# Side-chain substitutions in a minibinder against MraZ

The site addressed on MraZ, a bacterial transcriptional regulator, poses a problem of mixed chemistry. Aromatic and aliphatic side chains lie close to lysines and acidic residues, so a binder must cover a nonpolar surface while accommodating charges of both signs. All complexes described here are models, and the binding outcomes are predicted from them rather than measured.

Target sequence: MFLGEVRHVLDEKGRIVIPSRFRPALKDGLCITRGFDNALFIFPMEEWIKIDAKLRTSRMADKELRKFMRFWYSGAVQDGLDSQGRLLIPRNLREYAMIDREIVIIGVSNRLEIWSAELWDKYSGDSKEFYRTLGEALNDIDI

Starting binder sequence: MLEKLKKILKLLKEKLEYVKKEKDKKEKDDDGDEEEIEKLEYKIYELAFRIIMVEMEIDEEEKQ

Predicted complex (target, then binder):
């Protein structure tokens, strides 16, 4: 199970260091693909195989499912961590995710997500503003 | 648990069908709103993924 948030930077070759607490789940391989909200998804190979099996048993005649499968698989790369726990993010995936240098890696239960730090800060900032505004409303009630 | 997951799945499938119908309407009317059609297509992708994730959770619960 993947939990938490960590900030990193890409190295000059487009690699990121995966936090050591996440590495055991990735030791037997991983898949990285396009996610939603211009994030990248990383699945342990075992989890990827389950997703693949479920997608392949879905209705193949559904036009929209076929379009989704093309989106999903054409962006997918099977890879592994190097001896230093690093993962290469292919250039096309970095472009999809709008990644310059700074990233955020988050745990989302069965996967990791890689975000541009800028996009993640916008996403997180909107969430913090919502909770701050709610907190202020609750304090006013106490008065 | 399993009942809650099945209710979520039903709602996701209903939403998926709604968005597919909206996309079909936009494609048949005029060709001038390709950006809106693309946004609906990505929403369909997200819903399809969410359905798959929920179905996998249901499968795990049914093993118990």
């Amino acid at each position: 199970m993947f939990l938490g948030e960590v900030r990193h930077v890409l190295d000059e070759k487009g690699r990121i260091v995966i936090p050591s607490r996440f590495r055991p789940a990735l030791k037997d391989g991983l898949c990285i693909t396009r996610g939603f909200d211009n994030a990248l998804f990383i699945f342990p190979m075992e989890e990827w195989i389950k997703i693949d099996a479920k997608l392949r048993t879905s209705r193949m005649a559904d036009k929209e499912l076929r379009k989704f499968m093309r989106f999903w698989y054409s962006g997918a790369v099977q890879d592994g961590l190097d001896s230093q726990g690093r993962l290469l993010i292919p250039r096309n995936l970095r472009e999809y995710a709008m990644i310059d240098r700074e990233i955020v890696i988050i745990g989302v239960s069965n996967r990791l997500e890689i975000w541009s730090a800028e996009l993640w800060d916008k996403y997180s900032g909107d969430s913090k503003e919502f909770y701050r505004t709610l907190g202020e409303a609750l304090n006013d009630i106490d008065i | 648990m399993l009942e809650k997951l099945k209710k979520i799945l039903k709602l996701l499938k209903e939403k998926l069908e709604y968005v597919k119908k909206e996309k079909d309407k936009k494609e048949k009317d005029d060709d001038g709103d390709e950006e809106e059609i693309e946004k609906l297509e990505y929403k369909i992708y997200e819903l399809a993924f969410r359905i798959i994730m929920v179905e996998m959770e249901i499968d795990e619960e049914e093993k118990q």

The 64-residue binder lays its second helix across the site, while Lys20 and Lys23 of its first helix pair with the target's Asp62 and Glu64. Each mutant carries one binder substitution and is compared with the baseline, the best design at that point.

## Tyrosine in place of Phe49

Phe49, on the second helix, lies against the target's Phe36, Phe41, Phe43, Phe68, Trp72 and Arg111. Tyrosine is evaluated here for its effect on binding, and the predicted call is neutral. The new side chain hydrogen-bonds to target Arg111 and keeps the aromatic neighbors except Phe41. Gain and loss may cancel, and the baseline stays the same.

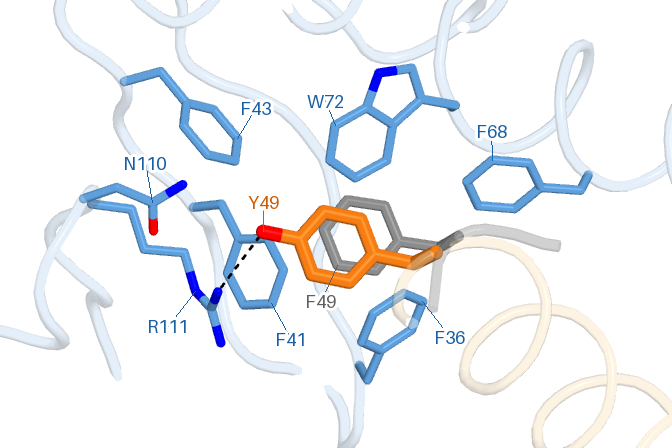
Tyrosine (orange) in place of binder Phe49 (gray), with target residues in blue, including Phe36, Phe68, Trp72 and Arg111. Each close-up shows one of several predicted models, with close polar atoms joined by dashes; the description keeps to bonds found in a majority of the models.

## Asparagine in place of Asp59

Asp59, late in the second helix, forms a salt bridge with target Lys54. With asparagine in its place, the predicted affinity is lower. Asn59 only grazes the lysine, and binder Ala48 loses contact with target Phe68. Because the amide is similar in size to the acid, the missing charge is the likely cause. Aspartate stays.

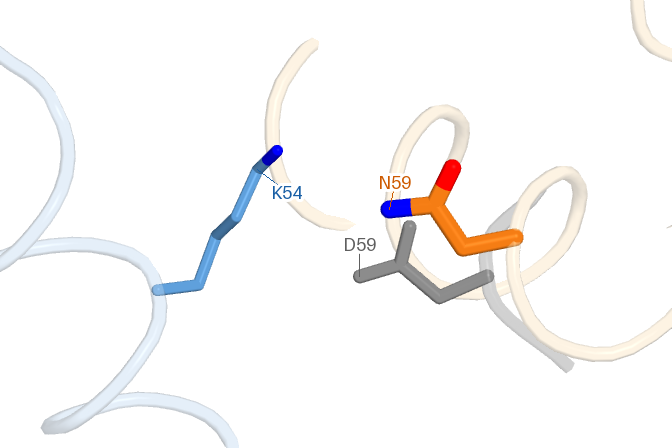
Asparagine in place of binder Asp59, beside target Lys54.

## Glutamate in place of Met56

Met56 rests against Lys50, Ile51 and Lys54 on a target helix. The expectation from modeling is that glutamate leaves binding essentially unchanged. Glu56 retains only Lys54, and the binder shifts. Its Phe49 trades target Phe41 for Ile51, its Ile52 reaches target Ser58 and Met60, and its Lys20 and Ala48 lose nonpolar contacts. The rearrangement may offset the losses, but the substitution is not adopted.

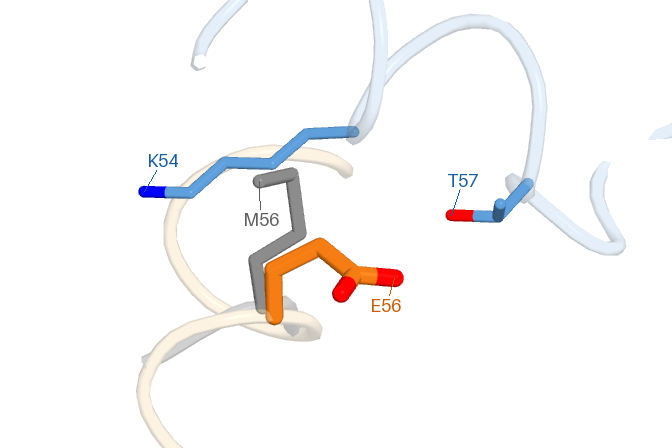
Glutamate in place of binder Met56 near target Lys54 and Thr57, with the old binder superposed on the new pose.

## Methionine in place of Tyr42

Tyr42, early in the second helix, contacts target Phe71. When methionine is evaluated at this position, the predicted effect on binding is favorable. Met42 has the same partner, so the contacts alone do not explain the gain, although a flexible chain may settle against the ring more easily. This mutant becomes the baseline.

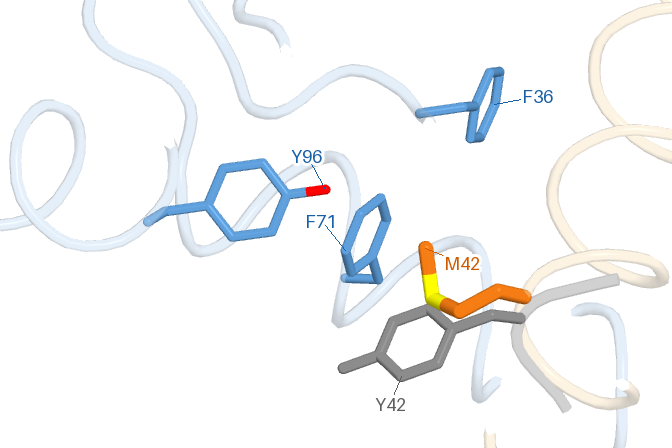
Methionine in place of binder Tyr42, with target Phe36, Phe71 and Tyr96.

## Phenylalanine in place of Ile52

In the new baseline, Ile52 sits among the target's Lys54, Leu55 and Met60. After substitution with phenylalanine, the predicted affinity is far lower. Modeling yields no reliable placement of the binder, so no new contacts can be assigned. The space may suit a compact, branched side chain and be unable to admit a rigid ring. Isoleucine is retained.

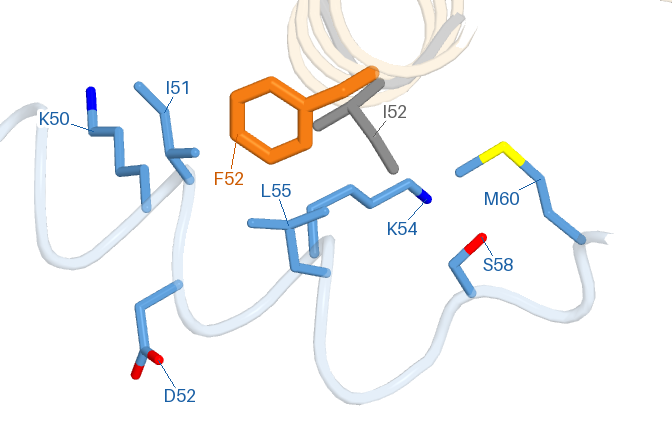
Phenylalanine in place of binder Ile52, with the mutant superposed on the earlier design's pose near target Lys54, Leu55 and Met60.

## Histidine in place of Ile44

Ile44 lies along the side chain of target Glu64. Histidine here is expected to weaken binding. His44 still touches Glu64, but binder Lys20 loses its close contact with that residue, while binder Glu55 gains a salt bridge to target Lys54. The polar ring may cover the glutamate's methylene groups less well than isoleucine does. The mutant is set aside.

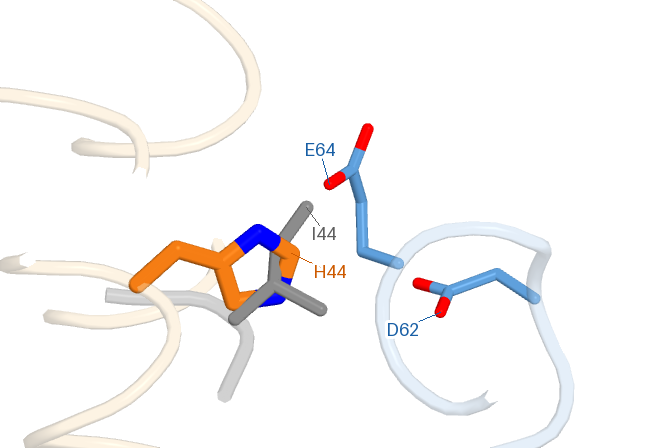
Histidine in place of binder Ile44, near target Asp62 and Glu64.

## Threonine in place of Met53

Met53 touches target Ile51. Evaluation of threonine at this position gives a neutral prediction for binding. The shorter side chain has no persistent target partner, and binder Phe49 loses target Phe41. The methionine's contact therefore appears to contribute little, though with no gain from replacing it the baseline is unchanged.

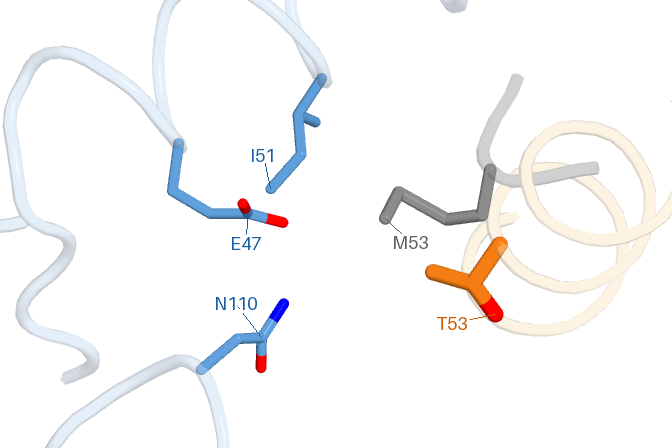
Threonine in place of binder Met53, with target Glu47, Ile51 and Asn110.

## Methionine in place of Ile52

This substitution returns to Ile52 and its target neighbors Lys54, Leu55 and Met60. With methionine there, the modeled affinity is lower. Met52 keeps Lys54 and Leu55 but exchanges Met60 for Ile51. Elsewhere, binder Glu55 pairs with target Lys54, while target Glu64 loses its contact with binder Lys20 and comes near the like charge of binder Glu41. Both hydrophobic replacements fare worse than isoleucine, suggesting that shape matters here. Ile52 stays.

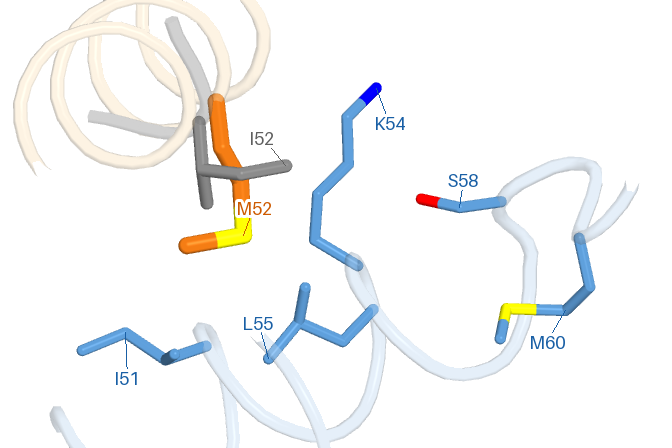
Methionine in place of binder Ile52, among target Ile51, Lys54, Leu55 and Met60.

## Isoleucine in place of Phe49

In the baseline, Phe49 is surrounded by the target's Phe36, Phe41, Phe43, Phe68 and Trp72. The prediction is that isoleucine weakens binding. Ile49 loses Phe43 and gains Gly35 as the binder moves. Binder Arg50 now meets target Phe36 and forms a salt bridge with Asp37, and binder Met53 reaches target Phe43, but binder Ile52 leaves target Lys54. Since tyrosine is tolerated, this cluster probably favors a large, flat ring. Phenylalanine is kept.

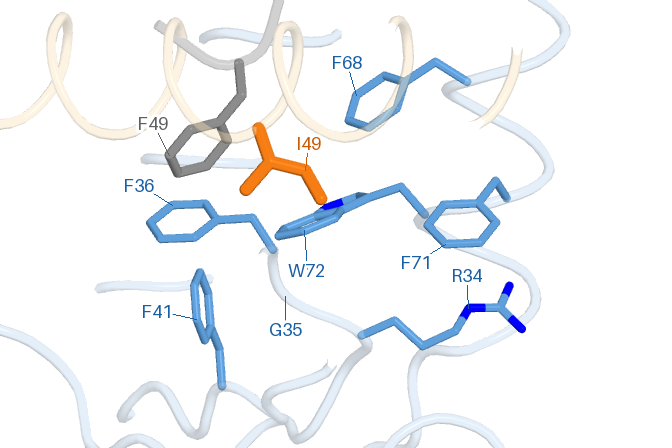
Isoleucine in place of binder Phe49, with target Gly35, Phe36, Phe41, Phe68 and Trp72.

## Arginine in place of Glu41

Binder Glu41 makes only marginal contact with target Lys67. After this charge reversal, the predicted affinity is about the same. Arg41 has no consistent target contact, so the position is probably peripheral enough for either charge to face solvent. The substitution is not carried forward.

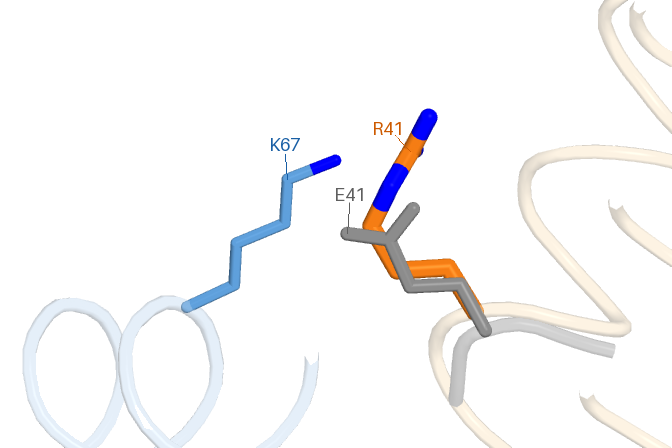
Arginine in place of binder Glu41, near target Lys67.

## Leucine in place of Glu46

Glu46 lies against target Phe36 and close to the like charge of target Asp37. Leucine is evaluated in its place, and the predicted call is unfavorable. Leu46 keeps the Phe36 contact. Binder Glu60 gains a salt bridge with target Lys50, while binder Glu41 approaches the similarly charged target Glu64. These changes do not clearly explain the result, but removing an apparent repulsion evidently need not help. Glutamate remains.

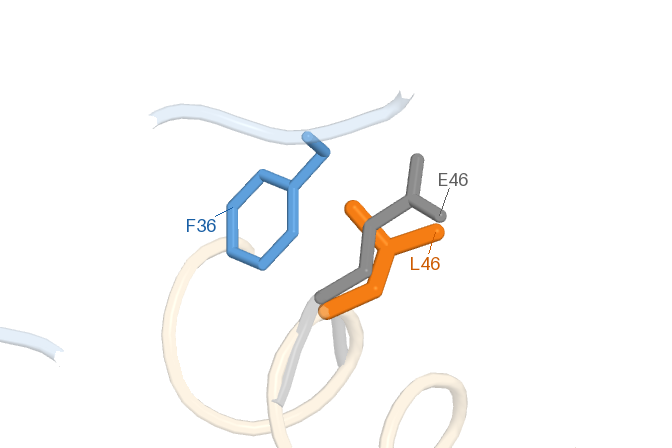
Leucine in place of binder Glu46, beside target Phe36.

## Arginine in place of Tyr45

Tyr45 contacts the target's Phe36, Lys67, Phe68 and Phe71. Arginine at this position is expected to weaken binding greatly. Arg45 scarcely reaches any of these residues. A flexible cation is probably a poor substitute for a ring among phenylalanines, particularly with a lysine nearby. The baseline keeps tyrosine.

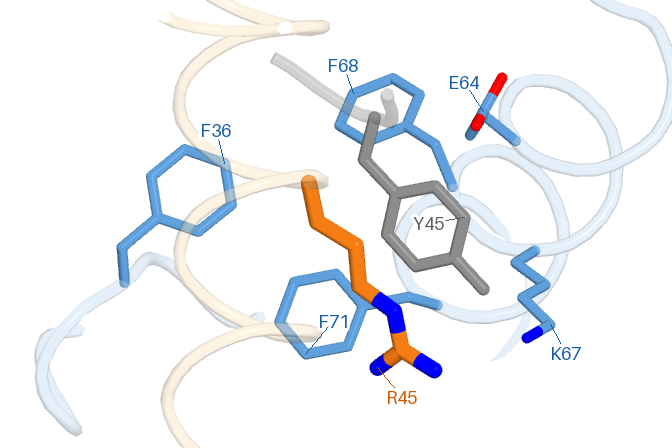
Arginine in place of binder Tyr45, with target Phe36, Lys67, Phe68 and Phe71.

## Histidine in place of Met53

Met53, whose target partner is Ile51, is here replaced by histidine. The computed affinity after this substitution is lower. His53 gives up Ile51 and hydrogen-bonds to target Asn110. Threonine loses the same contact without penalty, so the cost more likely comes from accommodating a bulky polar ring, which the hydrogen bond does not repay. Methionine stays.

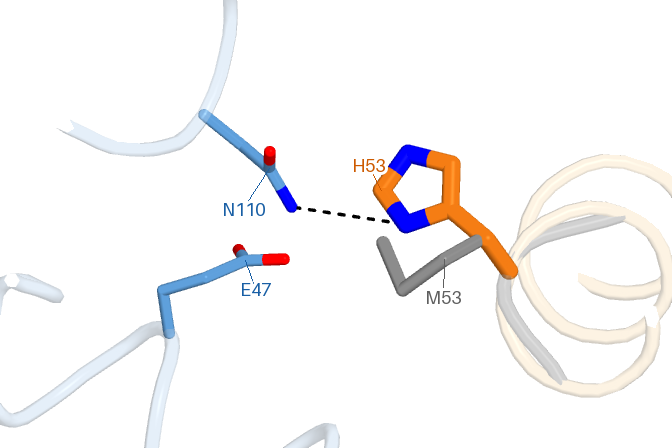
Histidine in place of binder Met53 near target Glu47 and Asn110, with the old binder superposed on the new pose.

## Isoleucine in place of Met56

Met56 spans the target's Lys50, Ile51 and Lys54. Isoleucine is evaluated for its effect on binding, and the predicted call is favorable. Ile56 keeps the same partners, and binder Glu60 gains a salt bridge with target Lys50. That bridge also appears in the poorer Leu46 mutant, so it is unlikely to be the whole explanation. Glutamate's neutral result argues against hydrophobicity alone, and the less flexible, branched shape may simply fit better. Ile56 joins Met42 in the baseline.

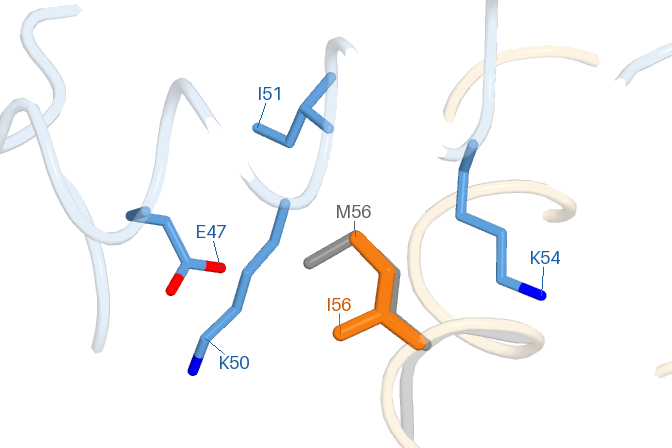
Isoleucine in place of binder Met56, with target Lys50, Ile51 and Lys54.

## Isoleucine in place of Ala48

Ala48, midway along the second helix, touches target Phe68. Modeling predicts that isoleucine strengthens binding. Ile48 keeps Phe68 and extends to the target's Glu64 and Leu65, probably filling space that a methyl group leaves open. The substitution is carried forward in the new baseline.

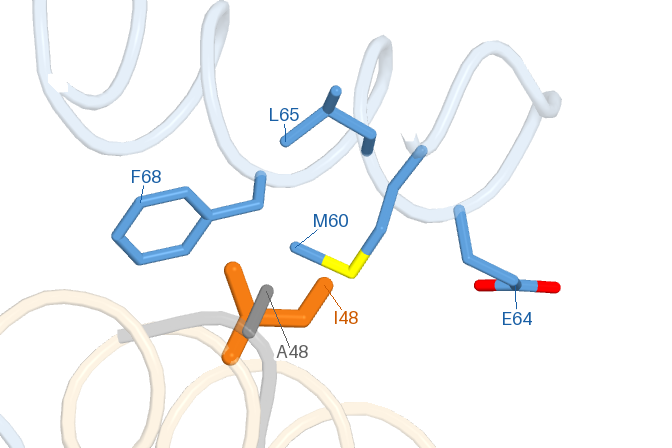
Isoleucine in place of binder Ala48, with target Glu64, Leu65 and Phe68.

## Arginine in place of Lys23

Lys23, on the first helix, forms a salt bridge with target Glu64 and lies near the positive charge of target Lys67. With arginine in its place, the predicted affinity is about the same. Arg23 reproduces both relationships, although binder Ile44 loses contact with Glu64. Either cation appears to serve, and lysine is retained.

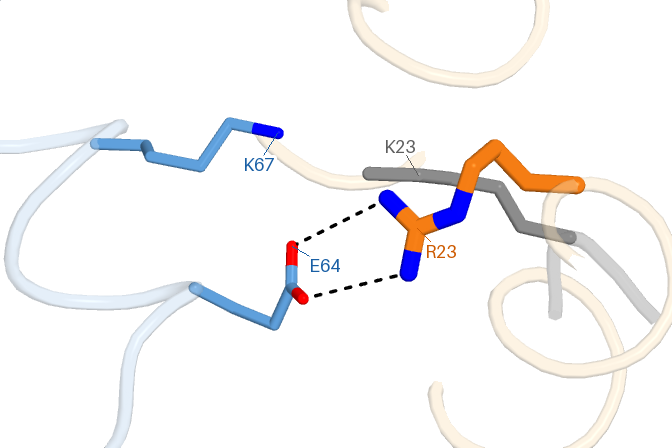
Arginine in place of binder Lys23, near target Glu64 and Lys67.

## Phenylalanine in place of Tyr45

Tyr45 now rests against the target's Lys67, Phe68 and Phe71. Removing its hydroxyl is expected to leave binding essentially unchanged. Phe45 keeps the same neighbors. Together with the arginine mutant, this suggests that the ring supplies the interaction and the hydroxyl is dispensable. The baseline stands.

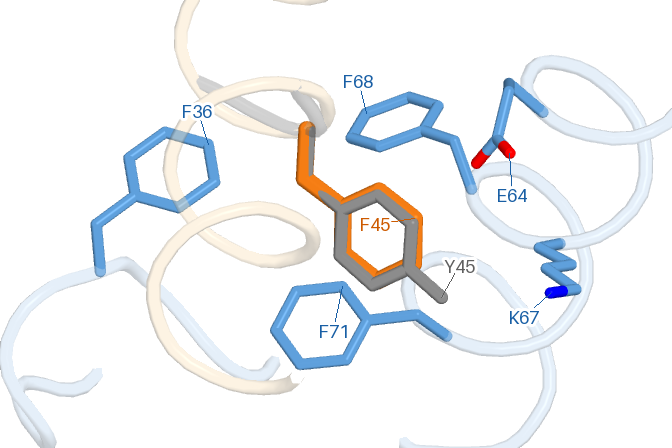
Phenylalanine in place of binder Tyr45, with target Lys67, Phe68 and Phe71.

## The final design

The best design carries methionine in place of Tyr42, isoleucine in place of Ala48 and isoleucine in place of Met56. Its predicted binding is far better than that of the starting binder, and its interface is modeled with confidence.

Final binder sequence: MLEKLKKILKLLKEKLEYVKKEKDKKEKDDDGDEEEIEKLEMKIYELIFRIIMVEIEIDEEEKQ

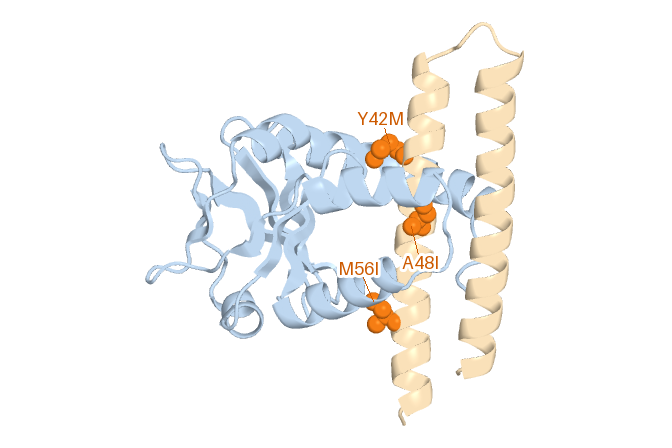
The final complex, with the target in pale blue, the binder in pale orange and the side chains that differ from the start as orange spheres.

## What the target wants from a binder

The predictions favor a helix that presents aromatic rings at binder positions 45 and 49, the first against the target's Lys67, Phe68 and Phe71 and the second in the cluster around its Phe36 and Trp72. Phenylalanine or tyrosine serves at either. Around these rings, the models prefer methionine at 42 and isoleucine at 44, 48, 52 and 56, covering the target's nonpolar residues and the hydrocarbon portions of its charged side chains.

At the margins, the predictions favor aspartate at binder position 59 opposite target Lys54 and glutamate over leucine at 46. They accept either lysine or arginine at 23 opposite target Glu64, and either charge at 41. The largest predicted penalties come from arginine at 45 and phenylalanine at 52. Isoleucine at 49, methionine at 52, asparagine at 59 and histidine at 44 or 53 are also disfavored. Neither new hydrogen bond improves predicted binding, and the gains come from aliphatic side chains that appear to fit the surface better.